# Design review: a minibinder against bacterial methionine aminopeptidase

A histidine on a loop at the mouth of the active site was the most distinctive residue of this binding site, touched both by the binder's N-terminal tail and by a loop much further along its chain. It belonged to the target, a bacterial methionine aminopeptidase, the enzyme that removes the initiator methionine from new proteins.

Target sequence: MNDRIVLKAPWELSLLRRSNRLVAETLAALAQRVRPGVITLELDRFAEAYLLAHGAKPAFKGYRNYPFTLCTSINEQVVHGLPSDRKLEEGDILSLDMGAIVEGYYGDSAITVPVGRISAEAERLLRVTRECLDRAIAAARNGACLADISSAVQAHAEANGFSIVRVFVGHGIGKELHEAPQIPNFVDPGRGRGPMLKPGMVLAIEPMVNAGGPEVRVLPDQWTAVTADGSLSAHFEHTVAITENGTEVLTALEGAPA

Starting design, a minibinder of 92 residues: GISPFAGLFKYIKSEEDDKIFLYVKEAFSGTGKMPSDEQYDELIEVLKERLKFSGNNSREARLEFFKKLVKVLFGDDVDAEELFEEYEKEQQ

Predicted complex (target, then binder):
Amino acid sequence: MNDRIVLKAPWELSLLRRSNRLVAETLAALAQRVRPGVITLELDRFAEAYLLAHGAKPAFKGYRNYPFTLCTSINEQVVHGLPSDRKLEEGDILSLDMGAIVEGYYGDSAITVPVGRISAEAERLLRVTRECLDRAIAAARNGACLADISSAVQAHAEANGFSIVRVFVGHGIGKELHEAPQIPNFVDPGRGRGPMLKPGMVLAIEPMVNAGGPEVRVLPDQWTAVTADGSLSAHFEHTVAITENGTEVLTALEGAPA
Amino acid sequence: GISPFAGLFKYIKSEEDDKIFLYVKEAFSGTGKMPSDEQYDELIEVLKERLKFSGNNSREARLEFFKKLVKVLFGDDVDAEELFEEYEKEQQ
């Protein structure tokens, strides 16, 4: 059961489009609110209120006892950063990750945004990480293998002198936040190519790229994962549906007014 | 998204056990399989048991902890002692 990949019917895809679009809209609204002096708990409150006002439930709140709607991961924090009274400072990079539930179907996406002006090196990290996601989506086609997604992420990050976070992975999504398959951002030579991609698969592809080494550790708050060497980390995620002739990015806002 | 292994780190109180857990988790993530709710609950029990003896950092205690994690996530599909030896090489 836990390794079976669920292919979504057209009516299920319609609900997944709604949940994922709402996540994308919420993240876009959050990005406009990110500036020096903002407290990350204020962003969490905004995200929750936005979801509730649009008939959705926060997907992360209560999941494995996570207490917030939003993960707010600053600078060396890779993922699972806790909203708090932390004030954003000019030069920070902030990863925003959230999910939504609409009529029992899950959406999931993440972006990393600058806080004011950031260094040239931070700008490069954000650009390269976003490009890793773009390349992974381009590889995510009917008839490709899971490893094609993973290698597209890894190859681009490493060619640019960055490293891939190995301990956190992308995943299938649908009526559950986490469905098969797990989607590593790297290829292990000792493993097979993974399952073939088929129409109806819905996948959360989420590169996590470190400016330094790939190692992470978890902070004493028992949630926040940080780079072990203190280097910057960036996170971008899209949820996509595999179609007969291509790939639909469910968390993109293209072609529709915001 | 948020990790399906989220919430387990409250049961890990040493840097060495954290490294071991993350290493085994990374190996499991490479399989592409999602952990079941039963595996998650079994991991909690393994981690709680390790906590009772967390002051014992002998190689034997670390190997025993490592083996239990491997058994939960991989069953008999992986040779835990071989994987532990690979882990040790990477630490030295």
């Amino acid at each position: 059961m836990n390794d079976r990949i669920v292919l979504k019917a057209p009516w299920e895809l319609s609900l997944l489009r709604r949940s994922n679009r709402l996540v994308a809209e919420t993240l876009a609204a959050l990005a406009q609110r990110v500036r020096p002096g903002v407290i990350t708990l204020e962003l969490d409150r905004f995200a929750e209120a936005y979801l509730l006002a649009h008939g959705a439930k926060p997907a992360f709140k209560g999941y494995r006892n996570y207490p917030f709607t939003l993960c707010t991961s600053i600078n060396e924090q890779v993922v699972h950063g806790l909203p708090s009274d932390r004030k954003l400072e000019e030069g920070d990079i902030l990863s925003l990750d959230m999910g939504a539930i609409v009529e029992g179907y899950y959406g999931d996406s993440a972006i990393t945004v600058p806080v004011g002006r950031i260094s040239a090196e931070a700008e490069r990290l954000l650009r390269v990480t976003r490009e890793c996601l773009d390349r992974a989506i381009a590889a995510a086609r009917n008839g490709a293998c899971l490893a094609d997604i993973s290698s597209a992420v890894q190859a681009h990050a490493e060619a640019n002198g960055f490293s891939i976070v190995r301990v956190f992975v992308g995943h299938g999504i649908g009526k559950e936040l986490h469905e098969a398959p797990q989607i590593p951002n790297f290829v292990d030579p000792g493993r097979g190519r993974g399952p073939m991609l088929k129409p109806g698969m819905v996948l959360a592809i989420e590169p996590m790229v470190n400016a330094g080494g790939p190692e992470v550790r978890v902070l004493p708050d028992q949630w926040t994962a940080v780079t072990a060497d203190g280097s910057l980390s960036a996170h971008f995620e899209h949820t996509v549906a595999i179609t007969e002739n291509g790939t639909e990015v469910l968390t993109a806002l293209e072609g529709a007014p915001a | 998204g948020i990790s399906p292994f989220a919430g387990l780190f409250k049961y890990i109180k040493s840097e060495e056990d954290d490294k071991i857990f993350l290493y085994v988790k990374e190996a499991f993530s490479g399989t592409g399989k999602m952990p079941s709710d039963e595996q998650y609950d079994e991991l909690i029990e393994v981690l709680k048991e390790r906590l009772k003896f967390s002051g014992n950092n002998s190689r034997e205690a670390r190997l025993e902890f490592f083996k239990k994690l491997v058994k939960v996530l991989f069953g008999d599909d992986v040779d835990a002692e071989e994987l532990f030896e690979e882990y040790e090489k990477e630490q030295q």

All structures and binding effects here were computed, so they are plausible estimates and not measurements.

In the starting model, the backbone of binder G1 hydrogen-bonded to the target's acidic cluster of D97, D108, E206 and E237. Binder I2, P4 and M34 all met the histidine, target H178. The binder's first helix lay against target R166 and V167, and its second helix against target R64. Each variant was a single mutation of the working design, meaning the best design at that point, and was compared with it.

## 1. I2→K

Lysine in place of isoleucine at position 2 of the binder's tail was predicted to bind far worse. The isoleucine had nestled among target F60, Y63, Y66 and H80, with its backbone hydrogen-bonded to target H178. The variant could not be placed reliably on the target, so its contacts were unknown. A likely explanation was the cost of burying a charged amine in a largely aromatic pocket. The starting design remained the working design.

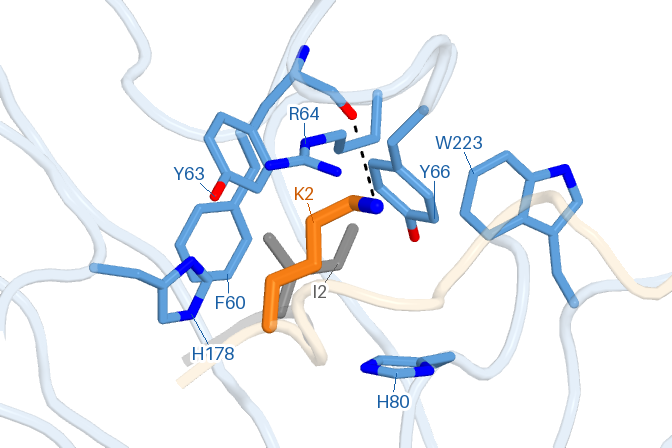
Binder I2→K, with the old side chain in gray, the new one in orange, and target F60, Y63, R64, Y66, H80, H178 and W223 in blue. Here and below, any dashes link polar atoms that lie close in one sampled model; the discussion ignores those that don't recur across predictions.

## 2. D37→N

The mutation D37→N, in the binder's second helix, ranked worse and was dropped. Aspartate had formed a salt bridge with target R64, whereas asparagine, similar in size but neutral, made only a hydrogen bond to it. Binder K10 also gained a backbone hydrogen bond to target Q222. The comparison suggested that the negative charge itself was useful opposite this arginine.

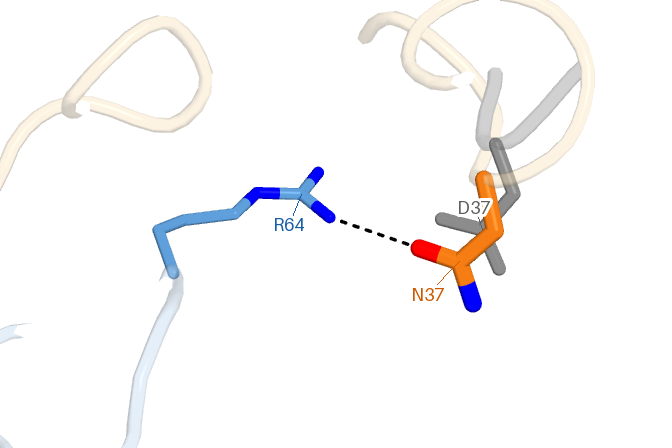
Binder D37→N beside target R64.

## 3. S3→L

With S3→L in the tail, the binder was far inferior by the score. The serine had rested against target F168 while its backbone hydrogen-bonded to target H80. No dependable model of the complex emerged for leucine. The tail probably passed through a narrow opening here, with too little room for a larger, branched side chain. Serine was retained.

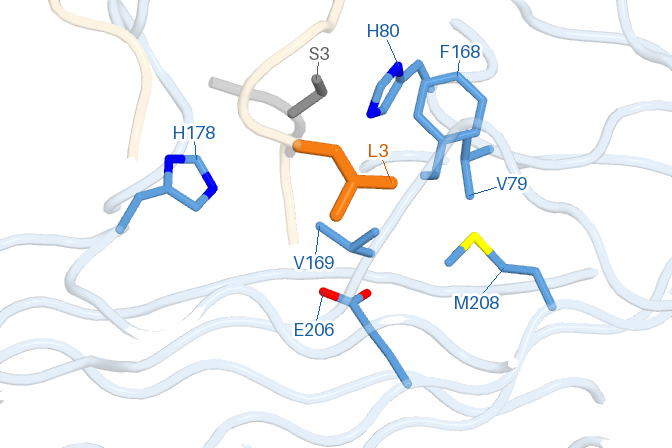
Binder S3→L among target V79, H80, F168, V169, H178, E206 and M208.

## 4. F65→H

Replacing F65 in the binder's third helix with histidine ranked far worse, and the working design stood. The phenylalanine had no consistent contact with the target, yet the variant's position on the target became uncertain. Interface contacts did not explain this. One possibility was that F65 supported the binder's own fold, and that a more polar ring disturbed it.

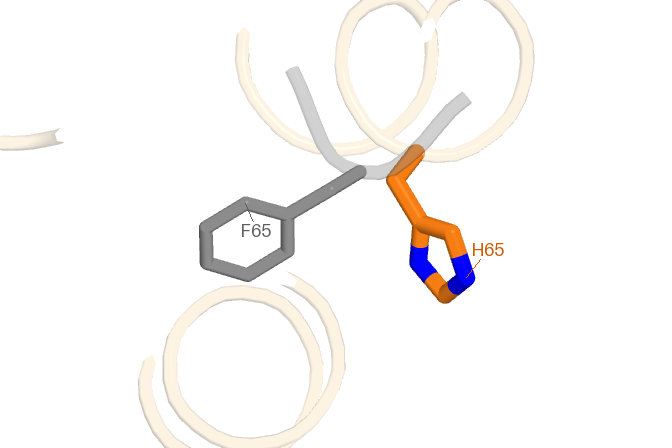
Binder F65→H, with the variant laid onto the earlier design's pose and no target residue near enough to be drawn.

## 5. G30→L

The G30→L variant, altered at the end of the binder's first helix, was predicted to bind better. Glycine had offered only a backbone hydrogen bond to target R191. Leucine instead lay against target F186, D188 and R191, and binder E26 also came into contact with F186. The glycine's hydrogen bond disappeared, as did one from binder S29 to target Q182, so covering this surface with a nonpolar side chain appeared to be worth more than those bonds. L30 entered the working design.

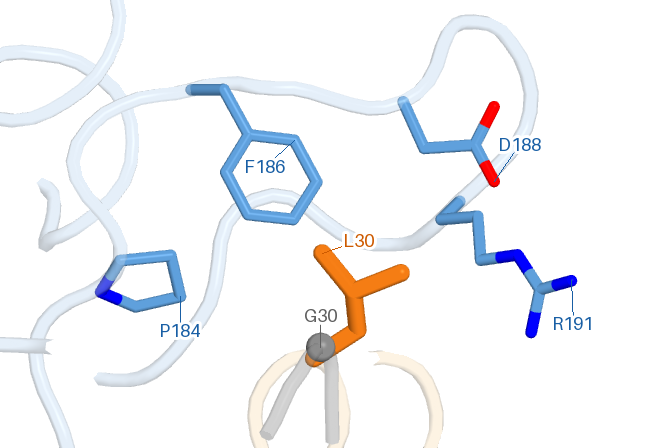
Binder G30→L with target P184, F186, D188 and R191.

## 6. M34→F

Phenylalanine at position 34, in the loop between the binder's first two helices, ranked far worse and was discarded. Methionine had fitted against target H171, H178, E179, A180 and Q182, and the ring kept all of these except A180.

The larger changes lay elsewhere. Binder L22 left target V167, and binder E26 lost both its packing and its salt bridge with target R166. New backbone hydrogen bonds, from binder S29 to target R191 and from binder P35 to target R64, evidently did not compensate. The rigid ring may have shifted the first helix away from its seat, where flexible methionine had adapted to the surface.

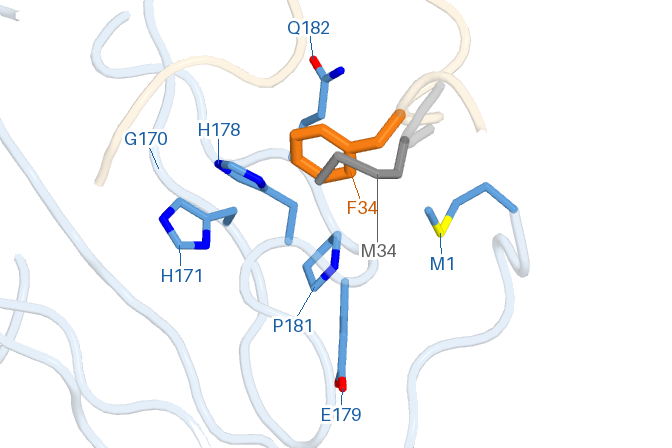
Binder M34→F with target M1, G170, H171, H178, E179, P181 and Q182.

## 7. F9→L

F9→L, further along the binder's N-terminal loop, was predicted to bind far worse. Phenylalanine had spanned target V218 and Q222, but leucine reached only V218. Binder K25 meanwhile picked up a contact with target V167. The penalty was large for so modest a change in contacts, which only partly explained it. The broad, flat ring may have helped to hold this loop against the target, and it stayed in the working design.

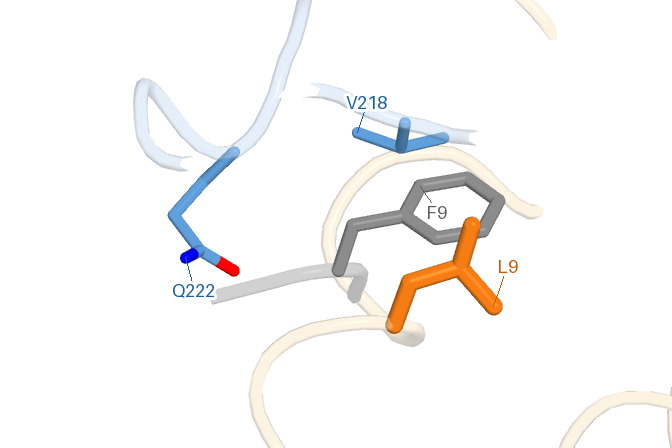
Binder F9→L next to target V218 and Q222.

## 8. I2→K

The tail mutation I2→K, now made on the design carrying L30, again ranked far worse and was rejected. As before, isoleucine had sat among target F60, Y63, Y66 and H80, and the lysine variant had no trustworthy placement. The added packing at the first helix apparently could not offset a charge in this pocket.

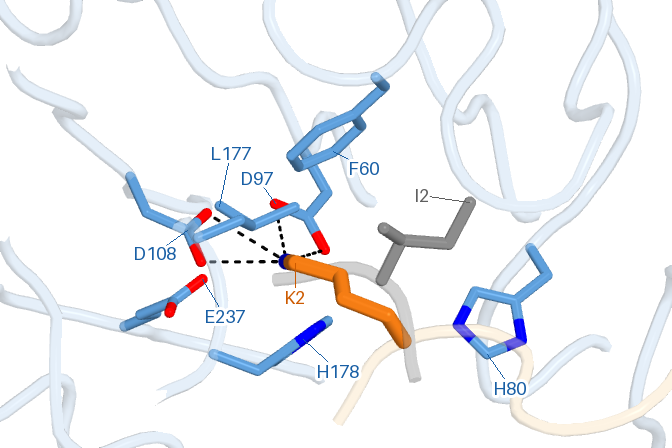
Binder I2→K with target F60, H80, D97, D108, L177, H178 and E237.

## 9. G32→Y

Tyrosine in place of G32, in the loop after the binder's first helix, was superior by the score. The main-chain hydrogen bond between this position and target Q182 survived. The new side chain settled against target L146, P184, R193, G194 and P195, and hydrogen-bonded to the backbone of target G192. Elsewhere, binder S36 met target N2, and binder P4 lost its backbone hydrogen bond to target R64.

Leucine, prolines and flat stretches of backbone generally make good partners for an aromatic ring, so the gain probably came from filling a hollow that glycine had left empty. Y32 was carried forward with L30.

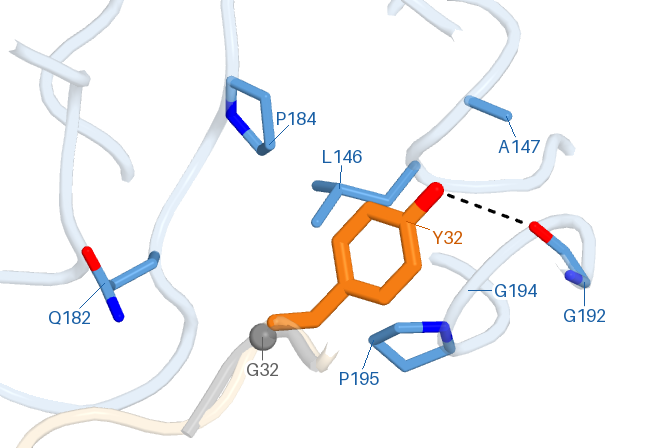
Binder G32→Y with target L146, A147, Q182, P184, G192, G194 and P195.

## 10. I2→L

Exchanging the tail's I2 for its isomer, leucine, ranked better. In the working design at this stage, isoleucine touched target F60, Y63 and Y66 but no longer H80. Leucine reached H80 as well, and kept the backbone hydrogen bond to target H178. With its branch one carbon further from the backbone, it seemed to match the pocket's shape more closely while remaining nonpolar. L2 joined the working design.

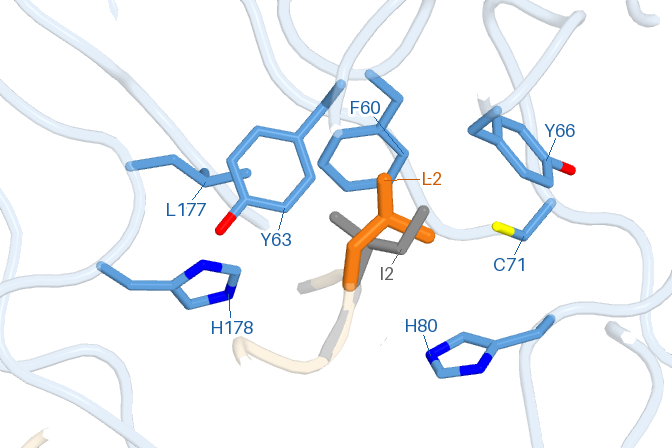
Binder I2→L among target F60, Y63, Y66, C71, H80, L177 and H178.

## 11. M34→N

The loop mutation M34→N was predicted to bind worse and was not kept. Asparagine still touched target H178 and E179 but lost methionine's contacts with A180 and Q182. It also kept only part of the backbone hydrogen bonding to target N2. The short, polar side chain presumably underfilled the site. Taken with the phenylalanine variant, this pointed to a need for both length and flexibility.

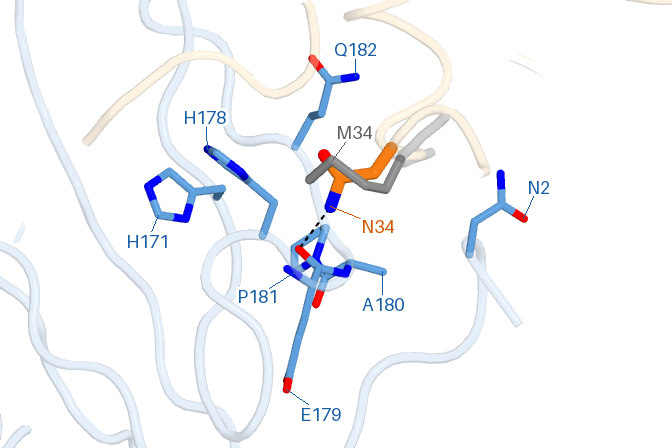
Binder M34→N with target N2, H171, H178, E179, A180, P181 and Q182.

## 12. K25→F

K25→F, in the binder's first helix, ranked about the same. Lysine had hydrogen-bonded to the backbone of target V167, a residue that phenylalanine merely grazed. Binder A6 also lost its contact with target R64, and binder M34 a backbone hydrogen bond to target N2. These losses carried no clear cost, which suggested that the lysine's bond contributed little. The working design kept K25.

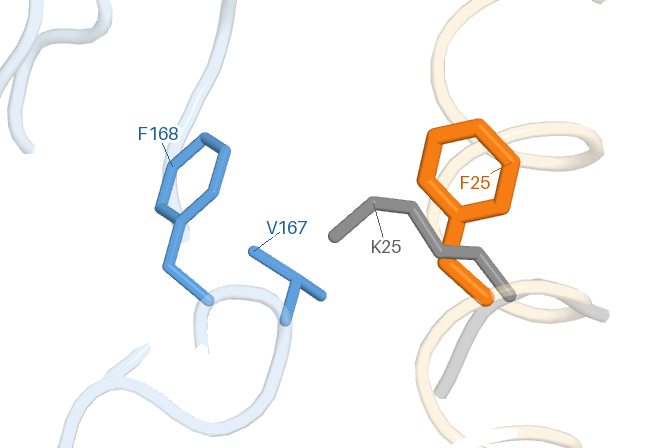
Binder K25→F near target V167 and F168.

## 13. Y32→F

Removing the hydroxyl from the binder's loop tyrosine, Y32→F, left predicted binding essentially unchanged. Phenylalanine covered the same target residues, L146, P184, R193, G194 and P195, and preserved the main-chain bond to target Q182. Only the hydrogen bond to target G192 was lost. By separating the ring from its hydroxyl, this variant indicated that ring packing had supplied most of the earlier gain over glycine. Tyrosine stayed in place.

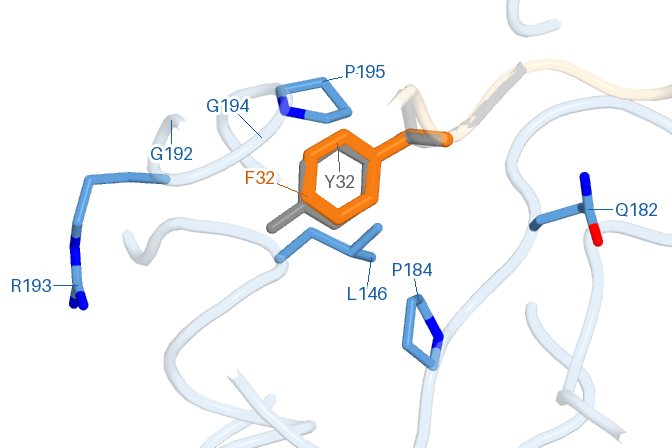
Binder Y32→F with target L146, Q182, P184, G192, R193, G194 and P195.

## 14. E26→D

Shortening E26 to aspartate in the binder's first helix was inferior by the score. Glutamate had lain against target R166 and F186 and formed a salt bridge with the arginine. Aspartate touched R166 and V167 but made no salt bridge. Hydrogen bonds from binder M34 and Q39 to target N2 also vanished, while binder K10 gained a backbone bond to target Q222. The charge apparently needed glutamate's extra reach to pair with R166, and E26 was retained.

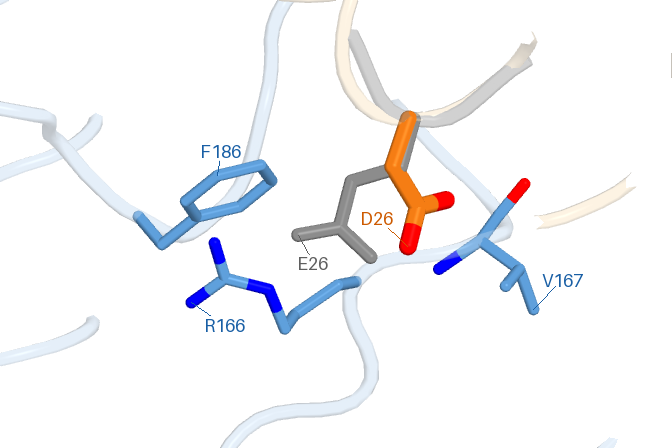
Binder E26→D with target R166, V167 and F186.

## 15. S29→P

Proline at position 29, late in the binder's first helix, ranked worse and was set aside. Serine had only brushed target R166, V169, Q182, P184 and F186, while proline sat more firmly against V169, Q182 and P184. However, binder E26 traded target F186 for V167, binder A6 left target R64, and binder M34 left target A180. Proline, with its constrained backbone and missing amide hydrogen, may have distorted the helix and displaced these other contacts.

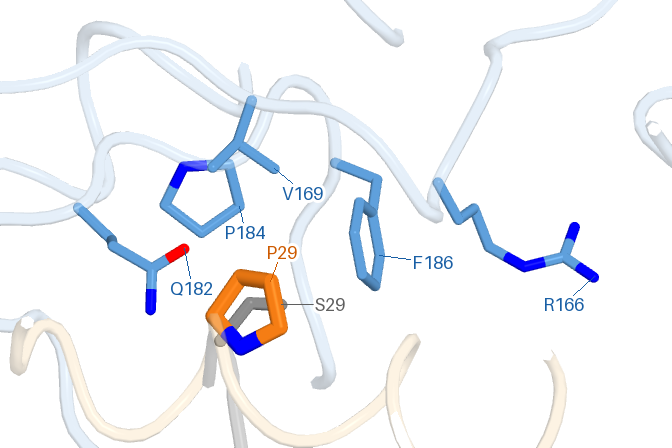
Binder S29→P with target R166, V169, Q182, P184 and F186.

## 16. F9→Y

The F9→Y variant, in the binder's N-terminal loop, was roughly level with the working design by the score. Tyrosine lay across target V218 and Q222 just as phenylalanine had, and its hydroxyl found no partner on the target. Set beside the leucine variant, this supported the aromatic ring as the feature that mattered. F9 was left as it was.

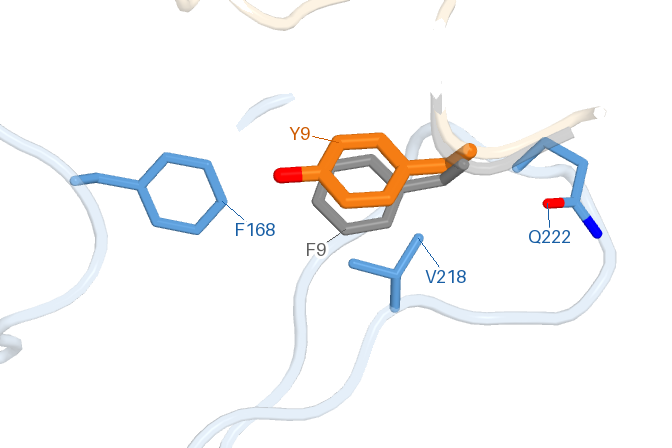
Binder F9→Y with target F168, V218 and Q222.

## 17. S29→Y

Tyrosine in place of S29 in the binder's first helix was predicted to bind worse and was not adopted. Where serine had made only glancing contact, tyrosine pressed against target V167, V169 and Q182 and hydrogen-bonded to the V167 backbone. Binder P4 and K10 gained backbone hydrogen bonds to target R64 and Q222, respectively. In exchange, binder S3 lost its backbone bond to target H80, and binder E26 its contact with target F186.

Both replacements of S29 thus added local packing, separated E26 from F186 and ranked worse. Small serine may have allowed the rest of the interface to seat more comfortably.

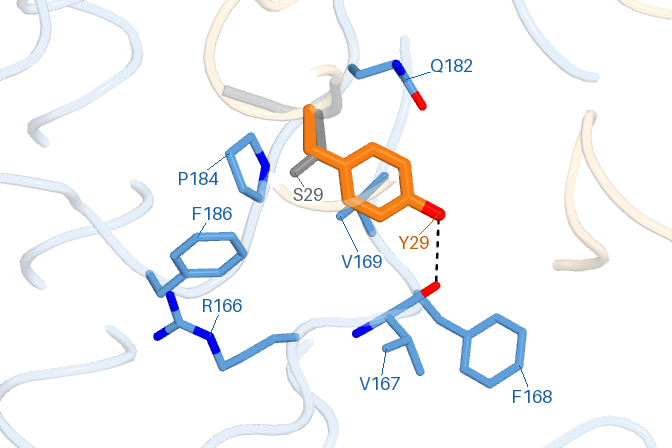
Binder S29→Y with target R166, V167, F168, V169, Q182, P184 and F186.

## The final design

The best design was variant 10, which carried I2→L/G30→L/G32→Y. It ranked far better than the starting design, and its interface was predicted with confidence.

Final sequence: GLSPFAGLFKYIKSEEDDKIFLYVKEAFSLTYKMPSDEQYDELIEVLKERLKFSGNNSREARLEFFKKLVKVLFGDDVDAEELFEEYEKEQQ

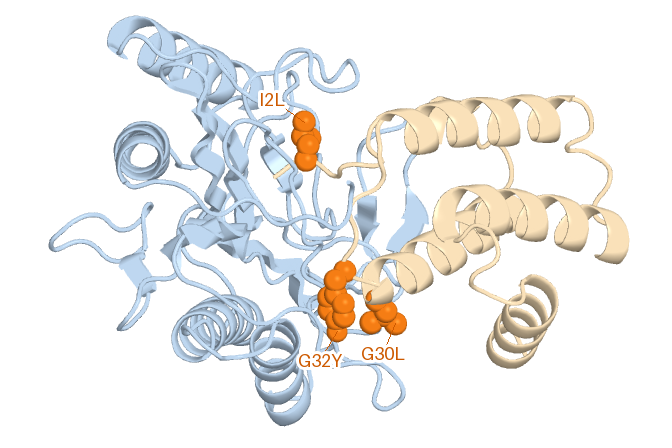
The whole final complex, with the target in pale blue, the binder in pale orange, and the side chains of I2→L/G30→L/G32→Y as orange spheres.

## What the target wanted from a binder

The predictions favored an N-terminal tail seated in the active site, with the backbone of binder G1 against the target's acidic cluster, although G1 itself was never varied. Binder position 2 called for a nonpolar side chain among target F60, Y63, Y66 and H80, with leucine ahead of isoleucine. Small serine suited position 3, and position 9 needed an aromatic ring, phenylalanine or tyrosine, across target V218 and Q222.

Around the active site, the predictions favored leucine at binder position 30 against target F186, an aromatic ring at 32 among target L146, P184 and P195, and flexible methionine at 34 beside target H178. They also favored acids able to form salt bridges with the target's arginines, binder E26 with R166 and binder D37 with R64. The hydrogen bonds from binder K25 and the Y32 hydroxyl appeared dispensable.

The binder changes to avoid were lysine at position 2, leucine at 3 or 9, phenylalanine or asparagine at 34, a shorter acid at 26, a neutral amide at 37, and proline or tyrosine at 29. Histidine at 65 was also costly, even away from the interface. Added bulk was predicted to help where it replaced a glycine facing unoccupied target surface, and to hurt where it seemed to push the tail or the first helix out of place.